User: A glutamine on one of the target's helices sits against several side chains of my 91-residue minibinder. The target is archaeal DNA-directed RNA polymerase subunit H. How do the two meet?

Target: MPDKKAPEHELIPEHSIISKKEGEEILSTYKVSRLQIPKIKAKDAALDGMGAKAGDIVKVTRADGSVNYRLVV

Starting binder: SSSSSDDDDDDDGLTPEIQKALNKAKQAVNAAQAGKISSEEVIATLEDVLKKLKKRKKELEKDPSKSNKDAIDNVQVHIEIVEDVIKKYKS

A model of the two together, with the target as the first chain:
């Protein structure tokens, strides 16, 4: 891979598909609807090989441990 | 016959018009949660985008090819999201 930049581990957040149950808990915790959360396309390169489908919620974990959620569309 | 496929819309069930309407609806919900607009304004915005989404879904269903299946699923997810929000404001 041609990516030899020094900060690779902090600029490549991990993506995981969370269960429906966990997704509902997160939306309830933040008191938001799926309309309000950021979107990510099912075919996005960050989701390659994960089998993401429209309606899934993706947990994005950054190197500093911060977590963000996105709705697959 | 349309020949414009320049933006690679394989899974795109959402036209620019619908994307703009969805953004307006998101902003309307945010404003309503902040107490800045009435429930009637939010509902009107949401029902407008819902109508567009349902019309789009019907159009895609006329040709249920594999690529349109992904677009139909995406549009359906947005329909469900918008309907859920409308229900909360009407209750």
């Amino acid at each position: 891979m041609p990516d030899k930049k020094a900060p690779e581990h902090e600029l490549i957040p991990e993506h995981s598909i969370i269960s429906k149950k966990e997704g509902e808990e997160i939306l309830s915790t933040y008191k938001v609807s799926r309309l309000q959360i950021p979107k990510i396309k099912a075919k996005d390169a960050a989701l390659d090989g994960m089998g993401a489908k429209a309606g899934d919620i993706v947990k994005v974990t950054r190197a500093d441990g911060s977590v963000n959620y996105r709705l697959v569309v | 016959s349309s020949s414009s496929s320049d933006d690679d819309d394989d899974d795109d069930g959402l036209t620019p018009e619908i994307q703009k309407a969805l953004n307006k609806a998101k902003q309307a919900v945010n404003a309503a949660q902040a107490g800045k607009i009435s429930s009637e304004e939010v509902i009107a915005t949401l029902e407008d985008v819902l109508k567009k989404l349902k019309k789009r879904k019907k159009e895609l269903e006329k040709d249920p090819s594999k690529s349109n299946k992904d677009a139909i699923d995406n549009v359906q997810v947005h329909i469900e999201i918008v309907e859920d929000v409308i229900k909360k404001y009407k209750s």

Reply: That glutamine is target Gln36. On binder helix 1, Lys26 and Val29 rest against it, while Asn30 and Gln33 hydrogen-bond to it. Binder helix 3 lies across target Arg34, Leu35, Ala54, Gly55 and Val73. Every structure here, like every gain, loss or unchanged result, is computed rather than measured.

User: The first candidate combines A25F, K26Q, Q33Y and N74W. Binder Ala25 grazes target Leu35, Lys26 meets Leu35 and Gln36, Gln33 bonds to Gln36, and Asn74 rests on Val73. What happens?

Reply: It is predicted to impair binding, so the starting sequence remains the working design, on which the next candidate is built. No reliable bound arrangement emerges. The new aromatic rings may crowd the interface, but no single mutation can be blamed.

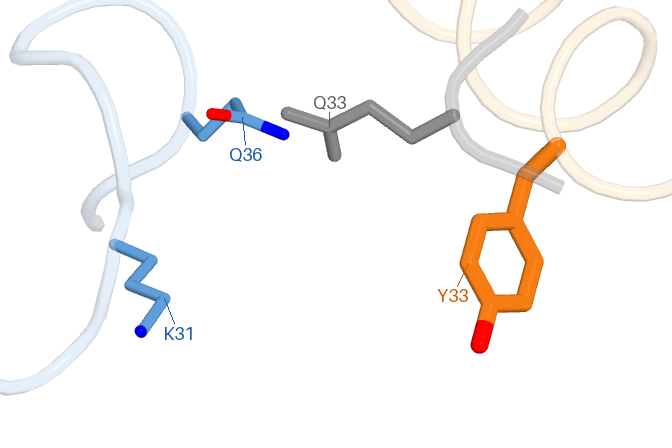
Q33Y is overlaid on the earlier pose near target Lys31 and Gln36, with the old side chain gray, the new one orange and target residues blue. These views use one predicted model apiece and draw its polar contacts as dashes; the text goes by what most predictions agree on, which may be fewer bonds.

User: What about D11E, Q33T and D70W? Gln33 bonds to target Gln36, while Asp11 in a loop and Asp70 on helix 3 have no lasting contact.

Reply: Predicted binding is about the same, and the mutations are not kept. Thr33 preserves the hydrogen bond, and Trp70 lies against target Ala42, Lys53, Ala54 and Val73. That extra contact brings no evident benefit in this combination.

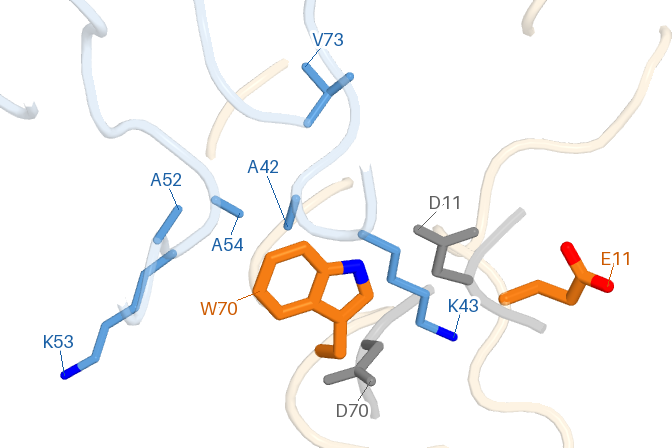
D70W and D11E are shown with target Ala42, Lys43, Ala52, Lys53, Ala54 and Val73.

User: Next come N30D, Q33K and H78Y. Asn30 and Gln33 bond to target Gln36, and His78 on helix 3 rests on target Val73.

Reply: By the model, this candidate is about as likely to bind, so the working design stays. Asp30 and Lys33 still bond to target Gln36, suggesting that it accepts various polar partners. Lys33 also bonds to the backbone of target Lys31, and Tyr78 reaches target Lys39 as well as Val73.

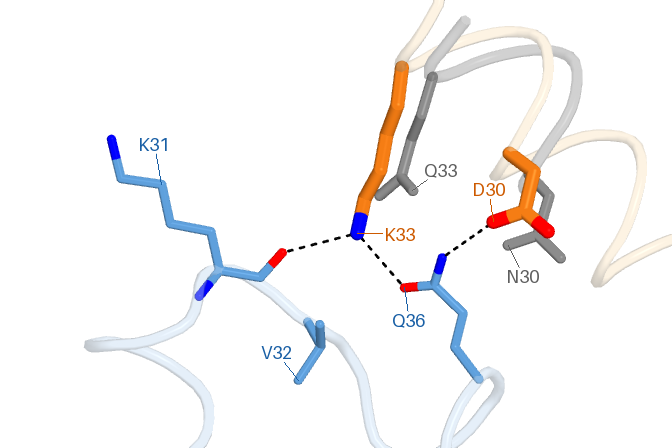
Q33K and N30D appear beside target Lys31, Val32 and Gln36.

User: And K26E alone? That helix 1 lysine lies against target Leu35 and Gln36.

Reply: The charge reversal is predicted to improve binding, and it enters the working design. Glu26 touches the same residues, so the contacts do not explain the gain. A negative charge may better suit a region that includes target Lys31 and Arg34.

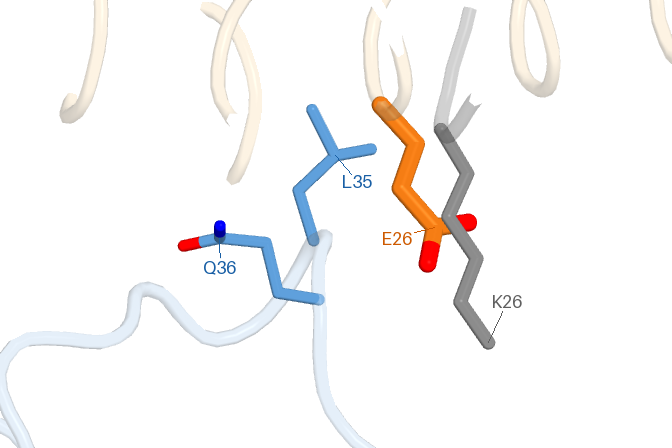
K26E is shown with target Leu35 and Gln36.

User: How do D11N, L22P, E26L and V85P fare? Asp11 has no stable contact, Leu22 brushes target Leu35, Glu26 meets Leu35 and Gln36, and Val85 now grazes target Ser33.

Reply: This candidate is less likely to bind, by the model, and is dropped. Leu26 keeps the same neighbors and both prolines brush target Leu35. Binder Ala25 settles against Leu35 and Asp84 pairs with target Arg34, but Val29 and Asn30 lose target Gln36. Prolines lack the backbone hydrogen a helix needs, so they may distort helices 1 and 3.

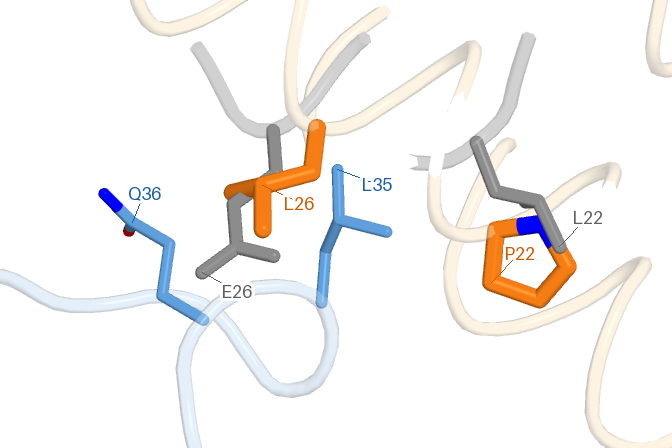
E26L and L22P appear with target Leu35 and Gln36.

User: Take A25W, E26L, Q33W and N74M. Ala25 and Asn74 only skim target Leu35 and Val73, respectively; Glu26 meets Leu35 and Gln36, and Gln33 bonds to Gln36.

Reply: Together they are predicted to impair binding severely, and none is kept. The model cannot place the binder with confidence. Tryptophans may be too bulky for this face of helix 1, although the loss of Glu26 could also contribute.

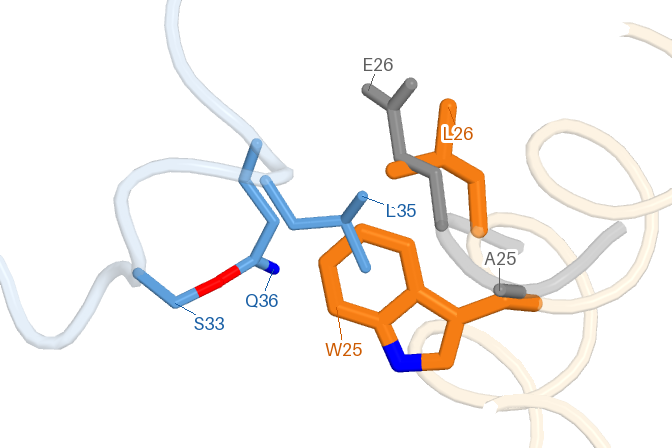
E26L and A25W are overlaid on the earlier pose beside target Ser33, Leu35 and Gln36.

User: What follows from D7G, N74S and D84E? Asn74 skims target Val73, while loop residue Asp7 and helix 3 residue Asp84 lack a regular partner.

Reply: The candidate is more likely to bind, by the model, and becomes the working design. Glu84 forms a salt bridge with target Arg34, Ser74 lightly touches target Ala54 and Val73, and Gly7 remains unengaged. Glutamate's longer reach is a plausible cause, though this candidate does not isolate it.

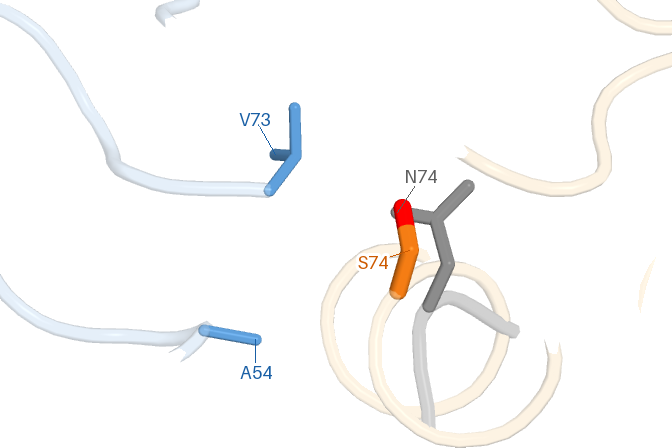
N74S is shown beside target Ala54 and Val73.

User: Now consider E26Y, D70E and E84D. Glu26 rests on target Gln36, Asp70 now forms a salt bridge with target Lys43, and Glu84 pairs with Arg34.

Reply: This set is predicted to impair binding and is discarded. Tyr26 still meets Gln36 and Glu70 still pairs with Lys43, but Asp84 loses Arg34. That fits the idea that position 84 benefits from length, though removing the charge at 26 may matter too.

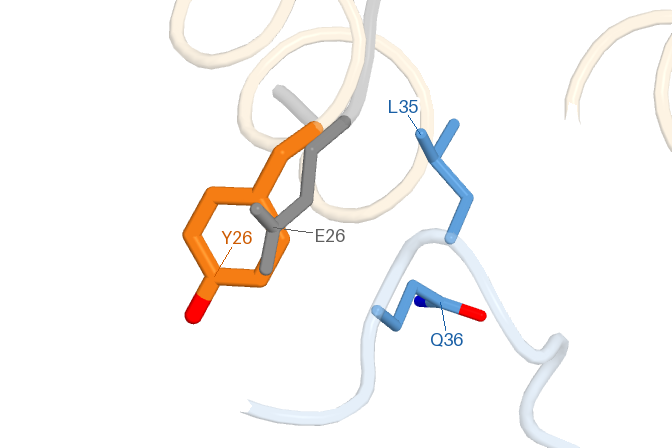
E26Y appears next to target Leu35 and Gln36.

User: What about S2N, D6N, H78Y and I81A? Loop residues Ser2 and Asp6 have no lasting contacts. On helix 3, His78 meets target Val73, and Ile81 meets target Arg34, Leu35 and Leu71.

Reply: These are predicted to improve binding, and all four join the working design. Tyr78 spans target Lys39 and Val73, Ala81 retains Arg34 and Leu35, and binder Val77 now reaches Leu71. The loop positions stay unengaged. A smaller residue at 81 may let the helix settle more closely. H78Y appeared earlier in a neutral combination, so its value may depend on its surroundings.

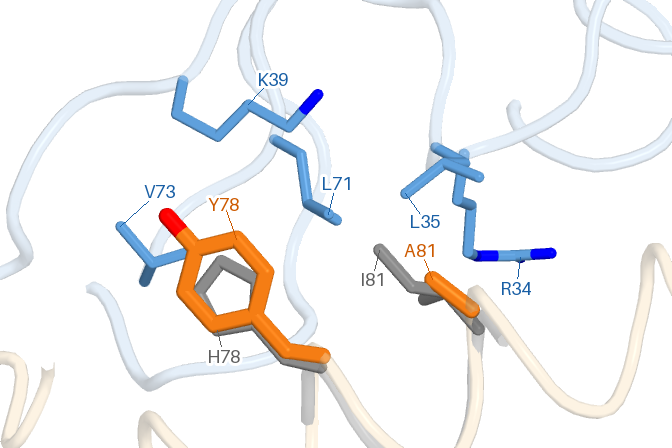
I81A and H78Y are shown with target Arg34, Leu35, Lys39, Leu71 and Val73.

User: What does V77L do? Val77 sits against target Ala54, Gly55 and Leu71.

Reply: It makes the design far less likely to bind, by the model, so valine stays. Leu77 has the same neighbors, which leaves the drop unexplained by contacts alone. Leucine branches farther from the backbone, and that shape may fit poorly against the shallow surface offered by alanine and glycine.

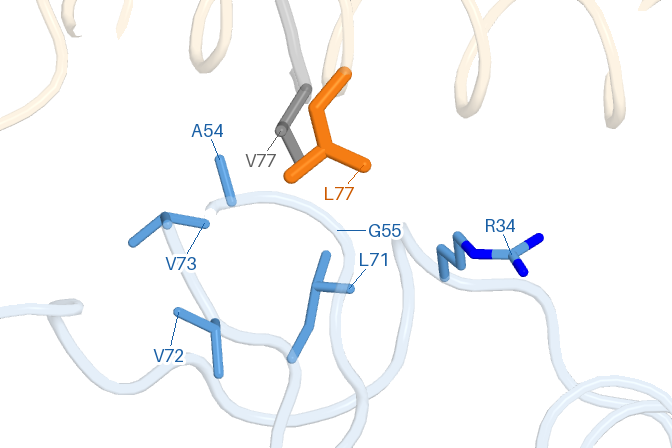
V77L appears among target Arg34, Ala54, Gly55, Leu71, Val72 and Val73.

User: And K52L? Lys52 is on helix 2, without a consistent target contact.

Reply: Predicted binding is essentially unchanged, and the mutation is left out. Leu52 finds no partner either, probably because this position lies outside the interface.

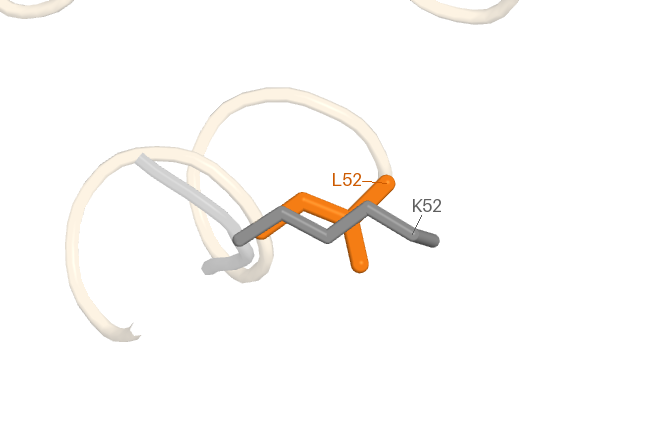
K52L is shown with no target residue close enough to draw.

User: Consider N30H, D73W, V77E and Y78W. Asn30 bonds to target Gln36, and binder Asp73 grazes target Ala54. Val77 covers target Ala54, Gly55 and Leu71, while Tyr78 covers Lys39 and Val73.

Reply: The combination is predicted to impair binding greatly and is set aside. It yields no dependable pose. Burying glutamate's charge on a nonpolar patch is a likely cost, but the histidine and tryptophans could share the blame.

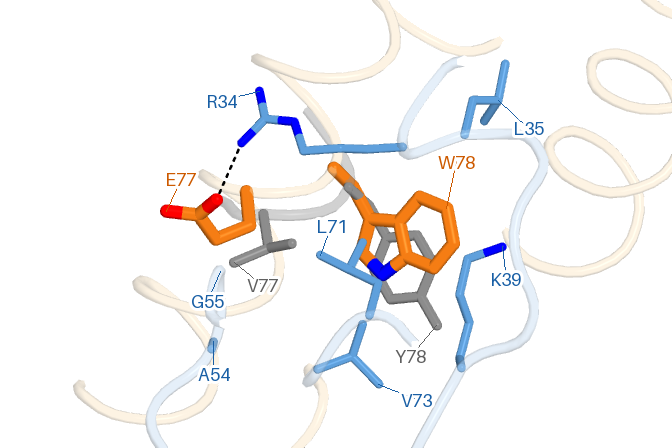
V77E and Y78W are shown with target residues including Lys39, Ala54, Gly55, Leu71 and Val73.

User: How about V29G? Val29 on helix 1 leans on target Gln36.

Reply: By the model, that candidate is less likely to bind, so Val29 remains. Gly29 has no lasting contact with the target. Removing the side chain probably costs useful packing, and glycine may also loosen the helix.

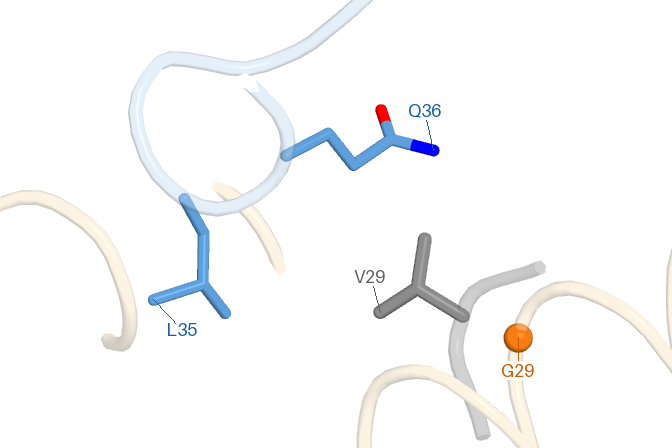
V29G appears beside target Leu35 and Gln36.

User: Next are D8Y, D12G, L46D and V77I. In the loop, Asp8 has no regular partner and Asp12 brushes target Lys41. Leu46 on helix 2 grazes target Leu35, and Val77 meets Ala54, Gly55 and Leu71.

Reply: The predicted effect is neutral, leaving the working design as it is. Ile77 and Asp46 retain those contacts, while Tyr8 and Gly12 are unengaged. Binder Glu84 gains a hydrogen bond to the backbone of target Arg34 and is no longer near the like charge of target Glu24. Isoleucine branches next to the backbone, as valine does, which may explain why it seems tolerated where leucine is not.

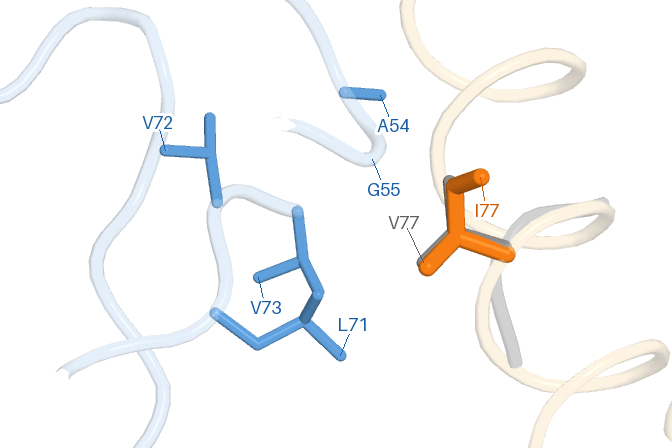
V77I is shown with target Ala54, Gly55, Leu71, Val72 and Val73.

User: What of E40K, A44K and Q76N? Glu40 and Ala44 on helix 2 and Gln76 on helix 3 make no persistent target contact.

Reply: The candidate is about equally likely to bind, by the model, and is not adopted. None of the replacements engages the target, so the added positive charge is presumably too distant to matter.

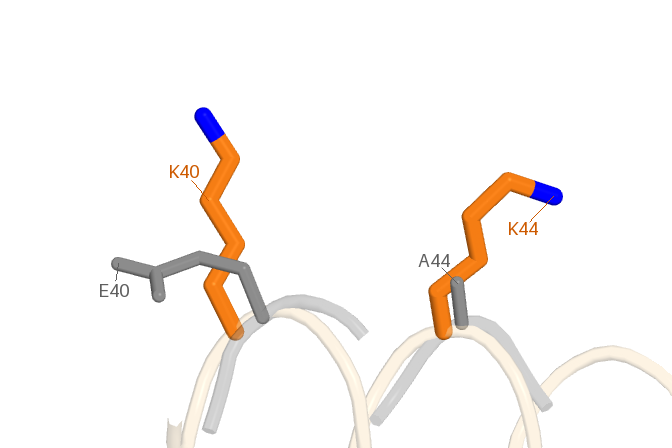
E40K and A44K appear with no target residue near enough to include.

User: And S67A? Ser67 is on helix 3, with no stable partner on the target.

Reply: It is predicted to leave binding much as it is, and serine stays. Ala67 is likewise unengaged, suggesting that the hydroxyl contributes little to the interface.

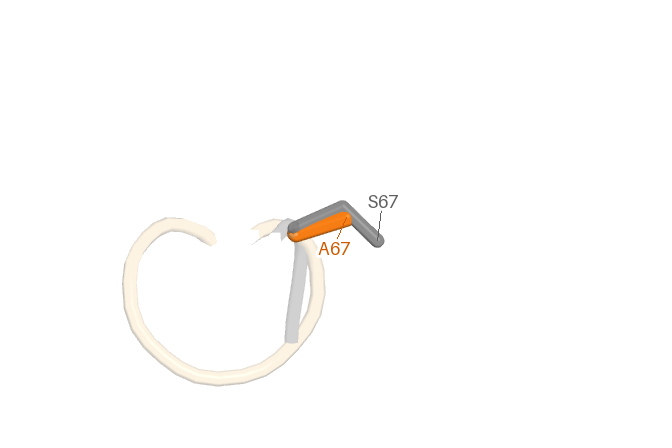
S67A is shown without target residues, as none lies close enough.

User: What happens with V29I, V49I and Y78V? Val29 leans on target Gln36, Val49 on helix 2 has no regular contact, and Tyr78 spans target Lys39 and Val73.

Reply: They are predicted to impair binding and are not carried forward. Ile29 meets target Leu35 and Gln36, and Ile49 stays unengaged. Val78 loses Lys39 and only skims Leu35 and Val73. Elsewhere, binder Leu14 gains target Val73, while binder Val85 loses Leu35. Losing the aromatic ring's reach is a plausible cause, though it is not isolated here.

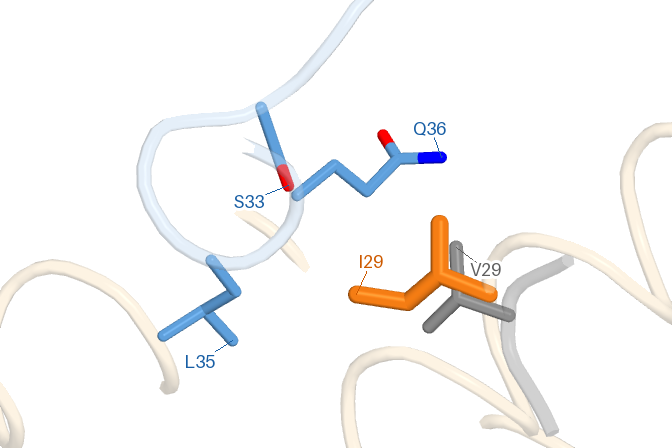
V29I appears with target Ser33, Leu35 and Gln36.

User: How about E26A, Y78H and A81V? Glu26 rests on target Gln36, Tyr78 on Lys39 and Val73, and Ala81 on Arg34 and Leu35.

Reply: This candidate is less likely to bind, by the model, and the working design stands. Ala26 meets Leu35 instead, His78 retains only Val73, and Val81 keeps the same neighbors. Binder Val77 loses target Leu71, consistent with a larger residue at 81 holding the helix away, although all three mutations may contribute.

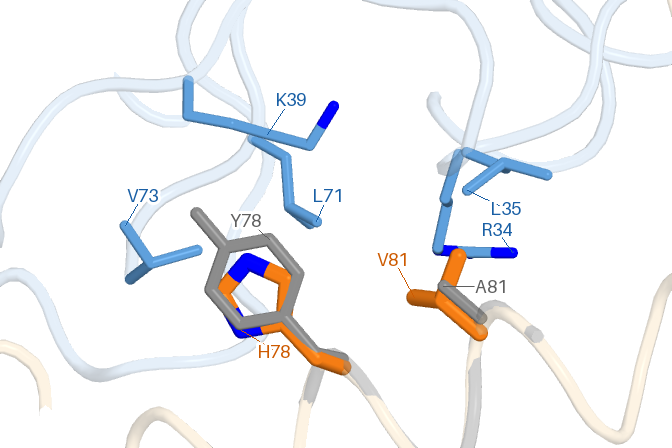
A81V and Y78H are shown with target Arg34, Leu35, Lys39, Leu71 and Val73.

User: Which design is best overall?

Reply: The working design carrying S2N, D6N, D7G, K26E, N74S, H78Y, I81A and D84E. By the model, it is far more likely to bind than the start, and its interface is predicted with confidence.

Final binder: SNSSSNGDDDDDGLTPEIQKALNKAEQAVNAAQAGKISSEEVIATLEDVLKKLKKRKKELEKDPSKSNKDAIDSVQVYIEAVEEVIKKYKS

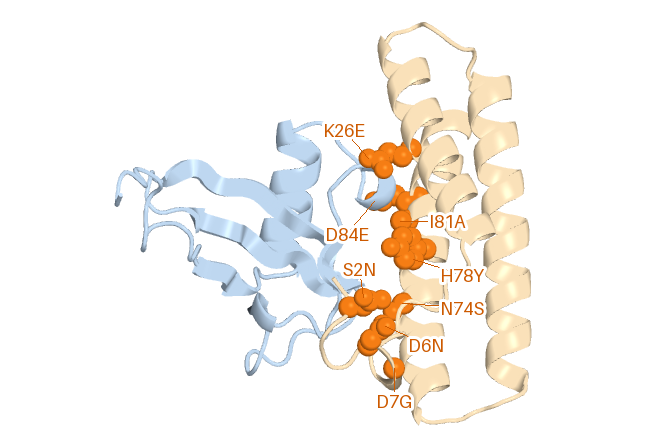
The whole final complex shows the target in pale blue, the binder in pale orange and side chains that differ from the start as orange spheres.

User: So what does this target want from a binder?

Reply: On helix 1, the predictions favor surrounding target Gln36: glutamate over lysine at 26, a packing side chain such as valine at 29, and hydrogen-bonding residues at 30 and 33.

On helix 3, they favor a closely fitted, mostly nonpolar center. Valine at 77, with isoleucine apparently tolerated, covers target Ala54, Gly55 and Leu71. Tyr78 spans target Lys39 and Val73, a small Ala81 sits against target Arg34 and Leu35, and Val85 also meets Leu35. Acids flank this center, with Asp70 pairing with target Lys43 and Glu84 reaching Arg34 despite nearby target Glu24. The preferences at 78, 81 and 84 come from combined mutations, so they are less certain.

The predictions disfavor leucine at 77 and glycine at 29 individually. They also disfavor combinations that put prolines in the contact helices, aromatic rings at both 25 and 33, or a charge at 77. Mutations confined to positions away from the interface make little predicted difference.